User: Which surface of this bacterial thioredoxin-dependent peroxiredoxin does the nanobody cover?

Target: MNPLKAGDIAPKFSLPDQDGEQVNLTDFQGQRVLVYFYPKAMTPGCTVQACGLRDNMDELKKAGVEVLGISTDKPEKLSRFAEKELLNFTLLSDEDHQVCEQFGVWGEKTFMGKTYDGIHRISFLIDADGKWNMSLTTSKPATTTTWC

Starting nanobody: QVQLQESGGGLVQAGGSLRLSCTTSGFTLTTYYISWFRQAPGEEREFVGEIDAGSGSTRYADSVKGRFTISRDNAKNTFYLQMNSLKTEDTAVYYCARLRKGYTDYSNPKLASPWGQGTQVTVSS

The predicted pose of the binder on its target:
Amino acid sequence: MNPLKAGDIAPKFSLPDQDGEQVNLTDFQGQRVLVYFYPKAMTPGCTVQACGLRDNMDELKKAGVEVLGISTDKPEKLSRFAEKELLNFTLLSDEDHQVCEQFGVWGEKTFMGKTYDGIHRISFLIDADGKWNMSLTTSKPATTTTWC
Amino acid sequence: QVQLQESGGGLVQAGGSLRLSCTTSGFTLTTYYISWFRQAPGEEREFVGEIDAGSGSTRYADSVKGRFTISRDNAKNTFYLQMNSLKTEDTAVYYCARLRKGYTDYSNPKLASPWGQGTQVTVSS
């Protein structure tokens, strides 16, 4: 697993959102974009992170930052997640984890002695000036909202 | 299937009031703005105002501030545009649309899709 670093060029992607509609990263040209990756919708850690971003969206908008949350959950589950937690930003479905791999956040994880492949919780801030430069990452659910 | 349907248009005298409705279905409301646009004959579609379907925050074009108010039915997927102190220059076909958050170019069709047929508002002097 080799996550993208500050100064790297963000991969362009097209993913379905929580309603099954395609979203292109290039649709956000002129905006700073926080692309955050989380393992699984509706789990405690991922819920804390999403709710923290939801609660700070006014501050993020003032800073010129839009939020895209990416997981391997299906669009229907992402829709339920957004409705249940009143999420006010776009969730994207990377079911085949191809975009996760392009960002270098897909890899080996260990949970309770078992090894499997999955999403590492990492966030990228993409520059608004069209260079697609990335900055800063986090590895914990609660810390994504505090550095924003 | 995503649907937004406008209703409530009609003929009204200048200085009068009218309330338009936008009924929505088939999508996750909290992740969008619901926005009103209008189009006068021979003109491009013009932003009127929007409501954050999650937080309820509103924003308006300068030409309608203080006269138009956007609100939401708490229990339903219906949004309202209350138009007061109407002027003849408010005559247009009015559209509601959903906008993905983060976009600032309101003339871009990708930002405001799908479009309905709209509802005609005619303000007579």
């Amino acid at each position: 697993m080799n996550p993208l670093k500050a100064g790297d060029i963000a991969p362009k992607f097209s993913l379905p959102d929580q309603d099954g509609e395609q979203v292109n990263l290039t649709d956000f040209q002129g905006q700073r974009v926080l692309v955050y990756f989380y393992p699984k919708a509706m789990t405690p850690g991922c819920t804390v992170q999403a709710c923290g971003l939801r609660d700070n969206m006014d501050e993020l908008k003032k800073a010129g930052v839009e939020v895209l949350g990416i997981s391997t959950d299906k669009p229907e589950k992402l829709s339920r997640f957004a409705e249940k937690e009143l999420l006010n930003f776009t969730l994207l479905s990377d079911e085949d984890h191809q975009v996760c791999e392009q960002f270098g956040v897909w890899g080996e994880k260990t949970f309770m002695g078992k090894t499997y492949d999955g999403i590492h919780r990492i966030s990228f801030l993409i520059d608004a000036d069209g260079k697609w430069n990335m900055s800063l990452t986090t590895s914990k659910p609660a810390t994504t909202t505090t550095w924003c | 299937q995503v649907q937004l349907q406008e209703s409530g248009g009609g003929l009204v005298q200048a200085g009068g009031s009218l309330r338009l409705s936008c009924t929505t279905s088939g999508f996750t409301l909290t992740t969008y703005y619901i926005s009103w646009f209008r189009q006068a004959p021979g003109e491009e579609r013009e932003f009127v105002g929007e409501i954050d379907a999650g937080s309820g925050s509103t924003r308006y074009a300068d030409s309608v501030k203080g006269r138009f108010t956007i609100s939401r039915d708490n229990a339903k997927n219906t949004f309202y545009l209350q138009m007061n102190s109407l002027k003849t220059e408010d005559t247009a076909v009015y559209y509601c649309a959903r906008l993905r958050k983060g976009y600032t170019d309101y003339s871009n069709p990708k930002l405001a899709s799908p479009w309905g047929q709209g509802t005609q508002v005619t303000v007579s002097s």

Reply: It covers a patch of strands, loops and helices, including the target's acidic Asp17, Asp19 and Glu21 and hydrophobic Phe28, Leu86 and Phe89. Every structure and binding effect here is computed, not measured. Numbering is sequential along each chain, and all swaps are in the binder.

User: Is the Gly102Thr mutant worth pursuing for binding?

Reply: Yes, it is predicted to bind better, and becomes the baseline. In CDR3, glycine grazes target Phe28, Gln31 and Glu66; threonine trades Gln31 for Val67, Phe89 and Thr90, still only lightly. Binder Lys101 gains a backbone hydrogen bond to target Lys61, though other contacts disappear. Threonine may steady the loop.

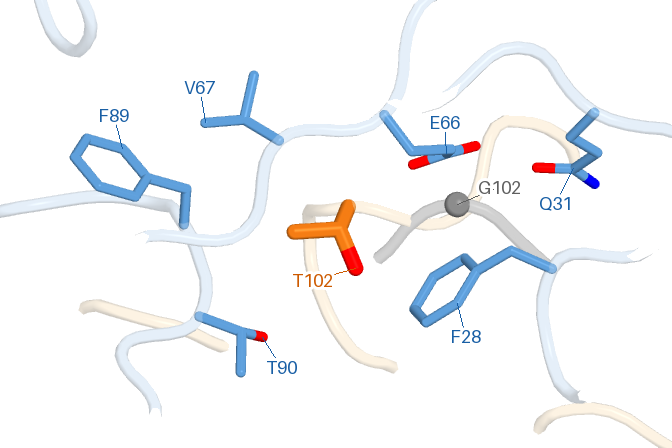
Gly102Thr, with the old residue gray and the new orange, near target Phe28, Glu66 and Phe89 in blue. Each close-up shows one of several predicted models, with close polar atoms joined by dashes; the text goes by what most predictions agree on, which may be fewer bonds.

User: Is Thr28Arg likely to strengthen binding?

Reply: No, it probably weakens it greatly. This CDR1 threonine rests against target Gln18 and hydrogen-bonds to Asp19 and Ser79. The mutant has no reliable placement; arginine may be too long to reproduce those bonds.

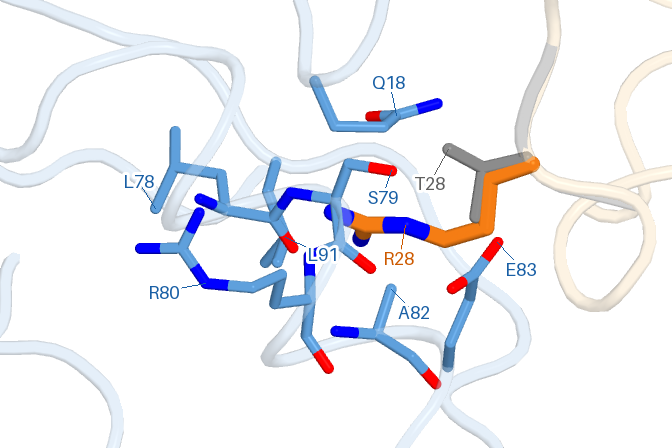
Thr28Arg laid onto the baseline's pose, near target Gln18, Ser79 and Glu83.

User: Would Thr28Ser with Thr102Asn raise or lower binding?

Reply: Lower it sharply, the prediction says. No dependable pose emerges. Serine keeps the hydroxyl that bonds to target Asp19 and Ser79 but lacks threonine's methyl group. Either swap could be responsible.

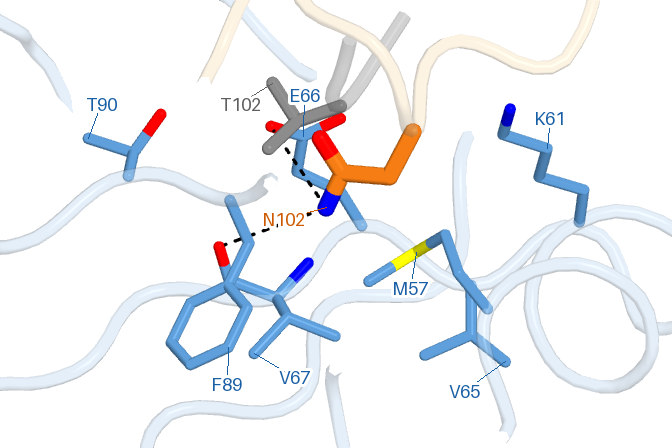
Thr102Asn near target Met57, Glu66 and Val67.

User: Does binding get worse or better with Thr31Ile and Thr102His?

Reply: Worse, as modelled. Isoleucine cannot keep CDR1 Thr31's hydrogen bond to target Gln18, and histidine adds bulk in CDR3. The pose is uncertain, so the cause is too.

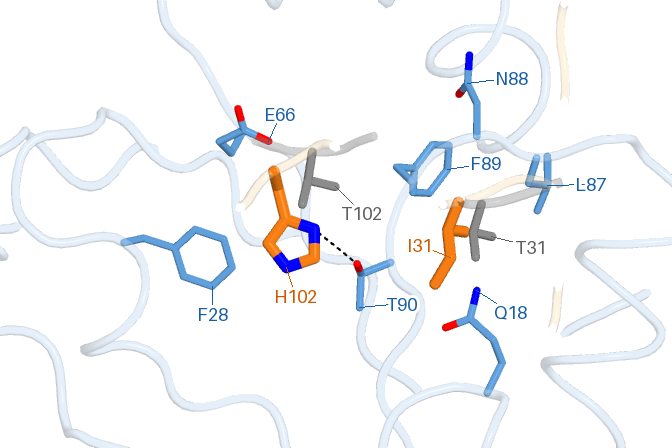
Thr31Ile and Thr102His near target Gln18, Phe28 and Phe89.

User: Is the effect of Thr102Arg on affinity positive, negative or null?

Reply: Negative, by prediction. Arginine presses against target Phe28, which threonine only brushes, but binder Phe28 partner Tyr103 loses that contact, and binder Lys101 loses its bond to target Lys61. The long side chain may displace its neighbours.

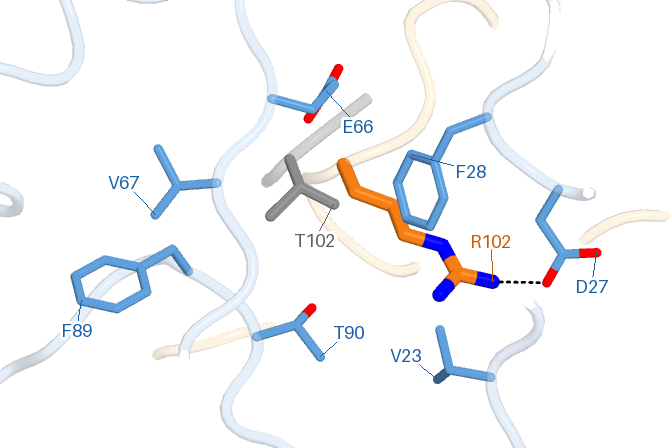
Thr102Arg near target Asp27, Phe28 and Glu66.

User: Is Gly26Asn with Tyr33Asp neutral for binding?

Reply: No, it is predicted to be detrimental. In CDR1, Gly26 skims target Asp19, while binder Tyr33 hydrogen-bonds to target Lys61. Aspartate may lack tyrosine's reach, but the mutant's placement is too uncertain to tell.

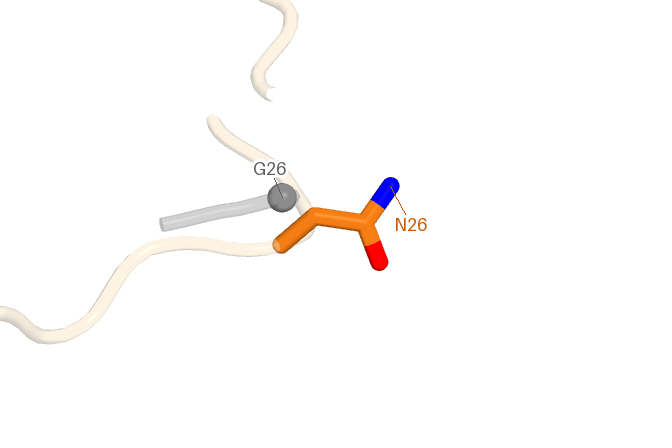
Gly26Asn, with no target residue close enough to draw.

User: Is Thr30Val with Arg98Lys worth pursuing?

Reply: Yes, predicted binding improves, and both swaps join the baseline. In CDR1, threonine's hydrogen bonds to the backbone of target Ala82 and Leu87 give way to valine lying against Ala82, Glu83 and, as before, Leu86. In CDR3, lysine keeps the salt bridge to target Glu21, which binder Arg100 now shares. Valine plausibly suits that partly hydrophobic patch, but neither swap is isolated.

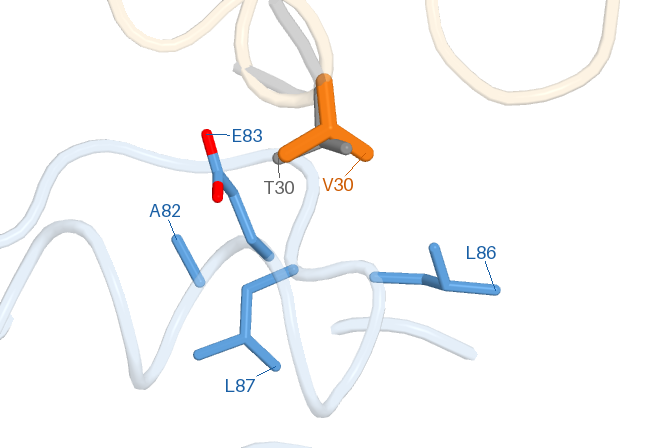
Thr30Val near target Ala82, Glu83, Leu86 and Leu87.

User: Is Val30Ile with Tyr32Thr likely to strengthen binding?

Reply: No, expect much weaker binding. Isoleucine adds contact with target Leu87, but threonine retains only Asp19 from tyrosine's light contacts with target Asp17, Gln18, Asp19 and Glu21. CDR3 also loses contacts with target Lys61 and Phe28, suggesting a wider shift.

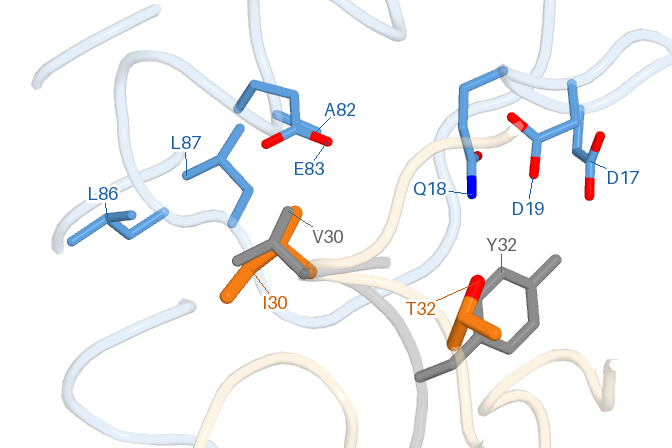
Val30Ile and Tyr32Thr near target Asp17, Asp19 and Leu86.

User: Would Val30Tyr with Thr102Asn raise or lower binding?

Reply: Lower it greatly, by prediction. In this baseline, binder Thr102 touches target Met57 and hydrogen-bonds to Glu66. Asparagine might upset that fit, or tyrosine might crowd valine's site; no trustworthy pose settles it.

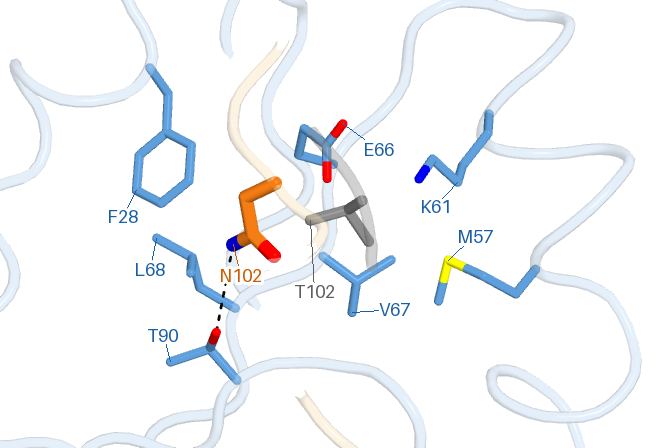
Thr102Asn near target Met57, Lys61 and Glu66.

User: Is binding worse or better with Val30Met and Arg100Asn?

Reply: Far worse, as computed, with no settled placement. Binder Arg100 forms salt bridges with target Asp17 and Glu21, which neutral asparagine cannot. That is a plausible cause, though the longer methionine may contribute.

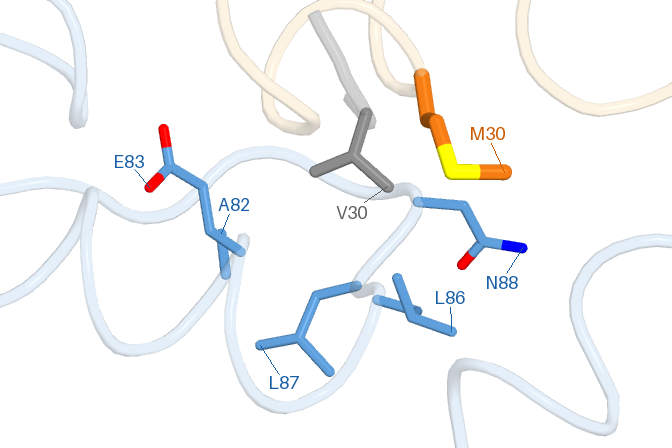
Val30Met near target Ala82, Glu83 and Leu86.

User: Is the effect of Thr31Ser with Tyr32Ser positive, negative or null?

Reply: Strongly negative, in the prediction. Binder Ser31 keeps the hydrogen bond to target Gln18, but binder Ser32 skims only target Asp19. Hydrogen bonds to target Lys61 vanish, as does binder Tyr103's contact with target Phe28. Smaller side chains may support the loops less well.

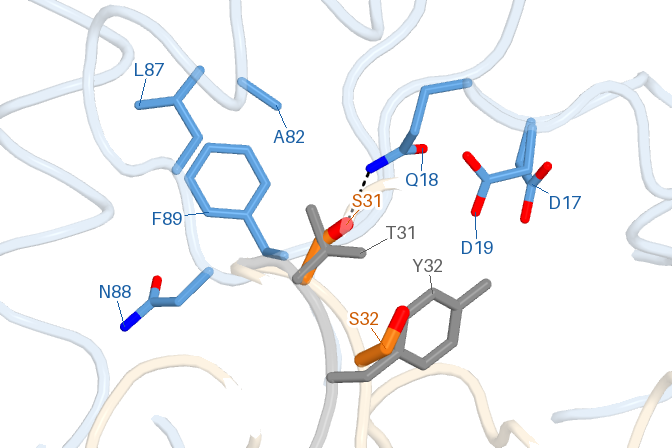
Thr31Ser and Tyr32Ser near target Asp17, Gln18 and Asp19.

User: Is Lys101Asn with Tyr103Phe a neutral change?

Reply: No, it is predicted to be highly beneficial, and both CDR3 swaps enter the baseline. Asparagine keeps lysine's contacts with target Lys61 and Asn88 and adds a hydrogen bond to Phe89's backbone. Phenylalanine, like tyrosine, leans on target Phe28, and binder Thr31 settles against target Gln18 and Phe89. A short amide may suit the exposed backbone, and a plain ring the aromatic patch, but their shares are unknown.

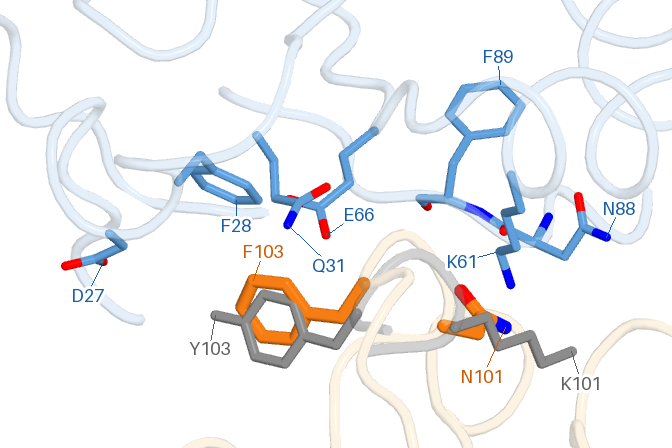
Lys101Asn and Tyr103Phe near target Phe28, Lys61, Asn88 and Phe89.

User: Is Phe27Tyr with Lys98Asp worth pursuing?

Reply: No, its predicted binding is far worse, and its pose unresolved. CDR1 Phe27 only grazes target Asp19, whereas binder Lys98 pairs with target Glu21. Reversing that charge probably brings repulsion, although tyrosine could also matter.

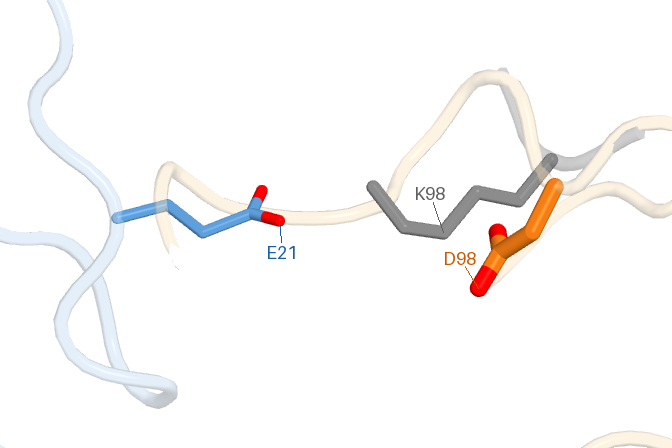
Lys98Asp laid onto the baseline's pose, beside target Glu21.

User: Is Thr31Ile with Ser55Gly likely to strengthen binding?

Reply: No, it is expected to weaken it substantially. Isoleucine still touches target Gln18 but loses the hydrogen bond, and exchanges Phe89 for Asn88. In CDR2, glycine drops serine's faint contact with target Asn88. Binder Tyr32 and Tyr33 lose their hydrogen bonds too, so CDR1's polar fit may be disturbed.

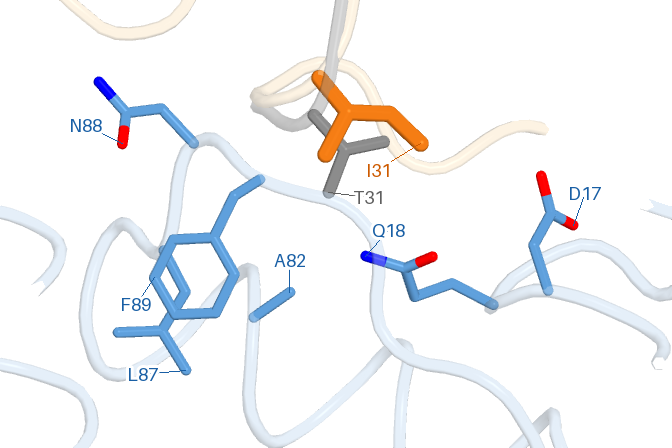
Thr31Ile near target Gln18, Asn88 and Phe89.

User: Would Asp52Tyr raise or lower binding?

Reply: Lower it markedly, as modelled. This CDR2 aspartate sits loosely by target Lys61 and Asn88. Tyrosine lies against Asn88, but binder Asn101 and Thr102 lose their bonds to the target backbone. The ring may push CDR3 out of position.

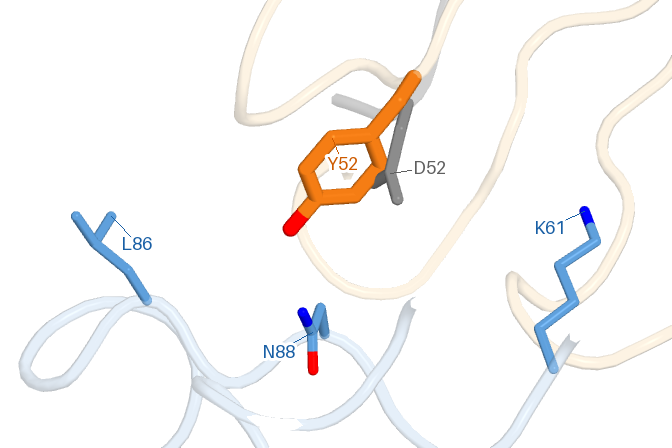
Asp52Tyr near target Lys61, Leu86 and Asn88.

User: Does binding get worse or better with Thr102Ala?

Reply: Much worse, by prediction. Threonine now nestles against target Phe28 and Phe89 and hydrogen-bonds to Val67's backbone. Alanine instead bonds through its backbone to target Gln31 and Glu66, and binder Asn101 loses its contacts. Threonine's hydroxyl and methyl seem to hold the loop in place.

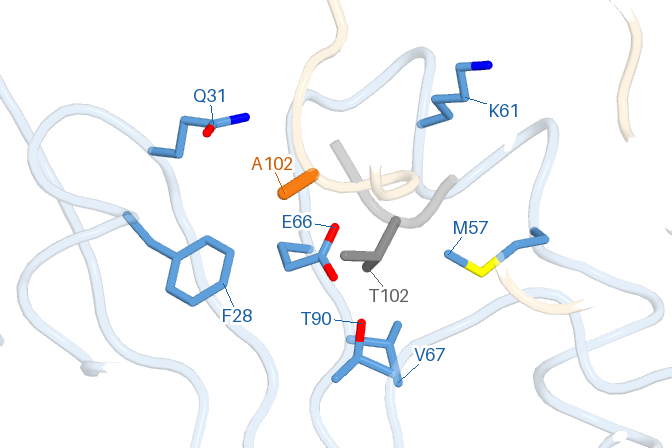
Thr102Ala near target Phe28, Gln31, Glu66 and Val67.

User: Is the effect of Thr31Gly with Tyr32Asp positive, negative or null?

Reply: Strongly negative, as computed, with no credible pose. Glycine removes the side chain that bonds to target Gln18. Aspartate replaces a tyrosine bonded to target Asp17 and may be repelled by that acidic stretch.

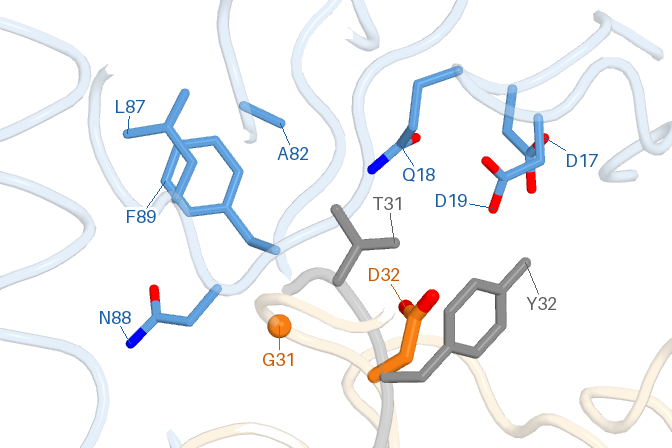
Thr31Gly and Tyr32Asp near target Asp17, Gln18 and Asp19.

User: Which design is best overall?

Reply: The one carrying Thr30Val, Arg98Lys, Lys101Asn, Gly102Thr and Tyr103Phe. It is predicted to bind far better than the start, with a confidently modelled interface.

Final nanobody: QVQLQESGGGLVQAGGSLRLSCTTSGFTLVTYYISWFRQAPGEEREFVGEIDAGSGSTRYADSVKGRFTISRDNAKNTFYLQMNSLKTEDTAVYYCAKLRNTFTDYSNPKLASPWGQGTQVTVSS

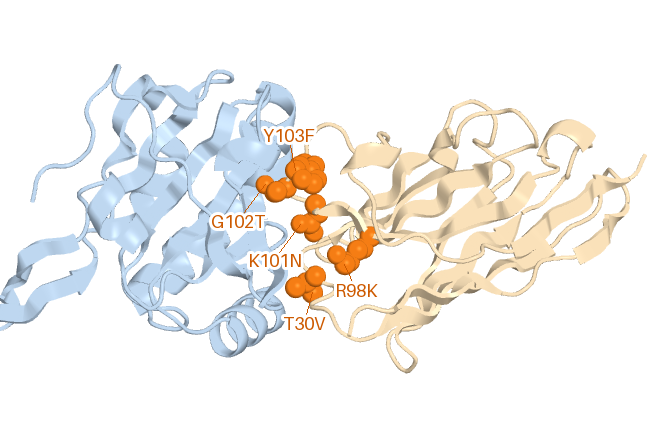
The final complex, with the target pale blue, the binder pale orange and side chains that differ from the start as orange spheres.

User: What does this target want from a binder?

Reply: In CDR1, the predictions favor threonines at 28 and 31, bonding to target Asp19, Ser79 and Gln18; compact valine at 30 against target Ala82 and Leu86; and tyrosines at 32 and 33, reaching target Asp17 and Lys61.

In CDR3, they favor positive charges at 98 and 100, facing target Glu21 and Asp17; asparagine at 101 and threonine at 102, bonding to the target backbone; and an aromatic ring at 103 against target Phe28. Binder Thr104, never varied, hydrogen-bonds to target Gln31 and Glu66.

They disfavor arginine at binder position 28, tyrosine at 52, and glycine, alanine or arginine at 102. Less certainly, because those swaps come in pairs, they discourage extra bulk at 30, smaller side chains at 31 and 32, and negative charge facing the target's acidic stretch.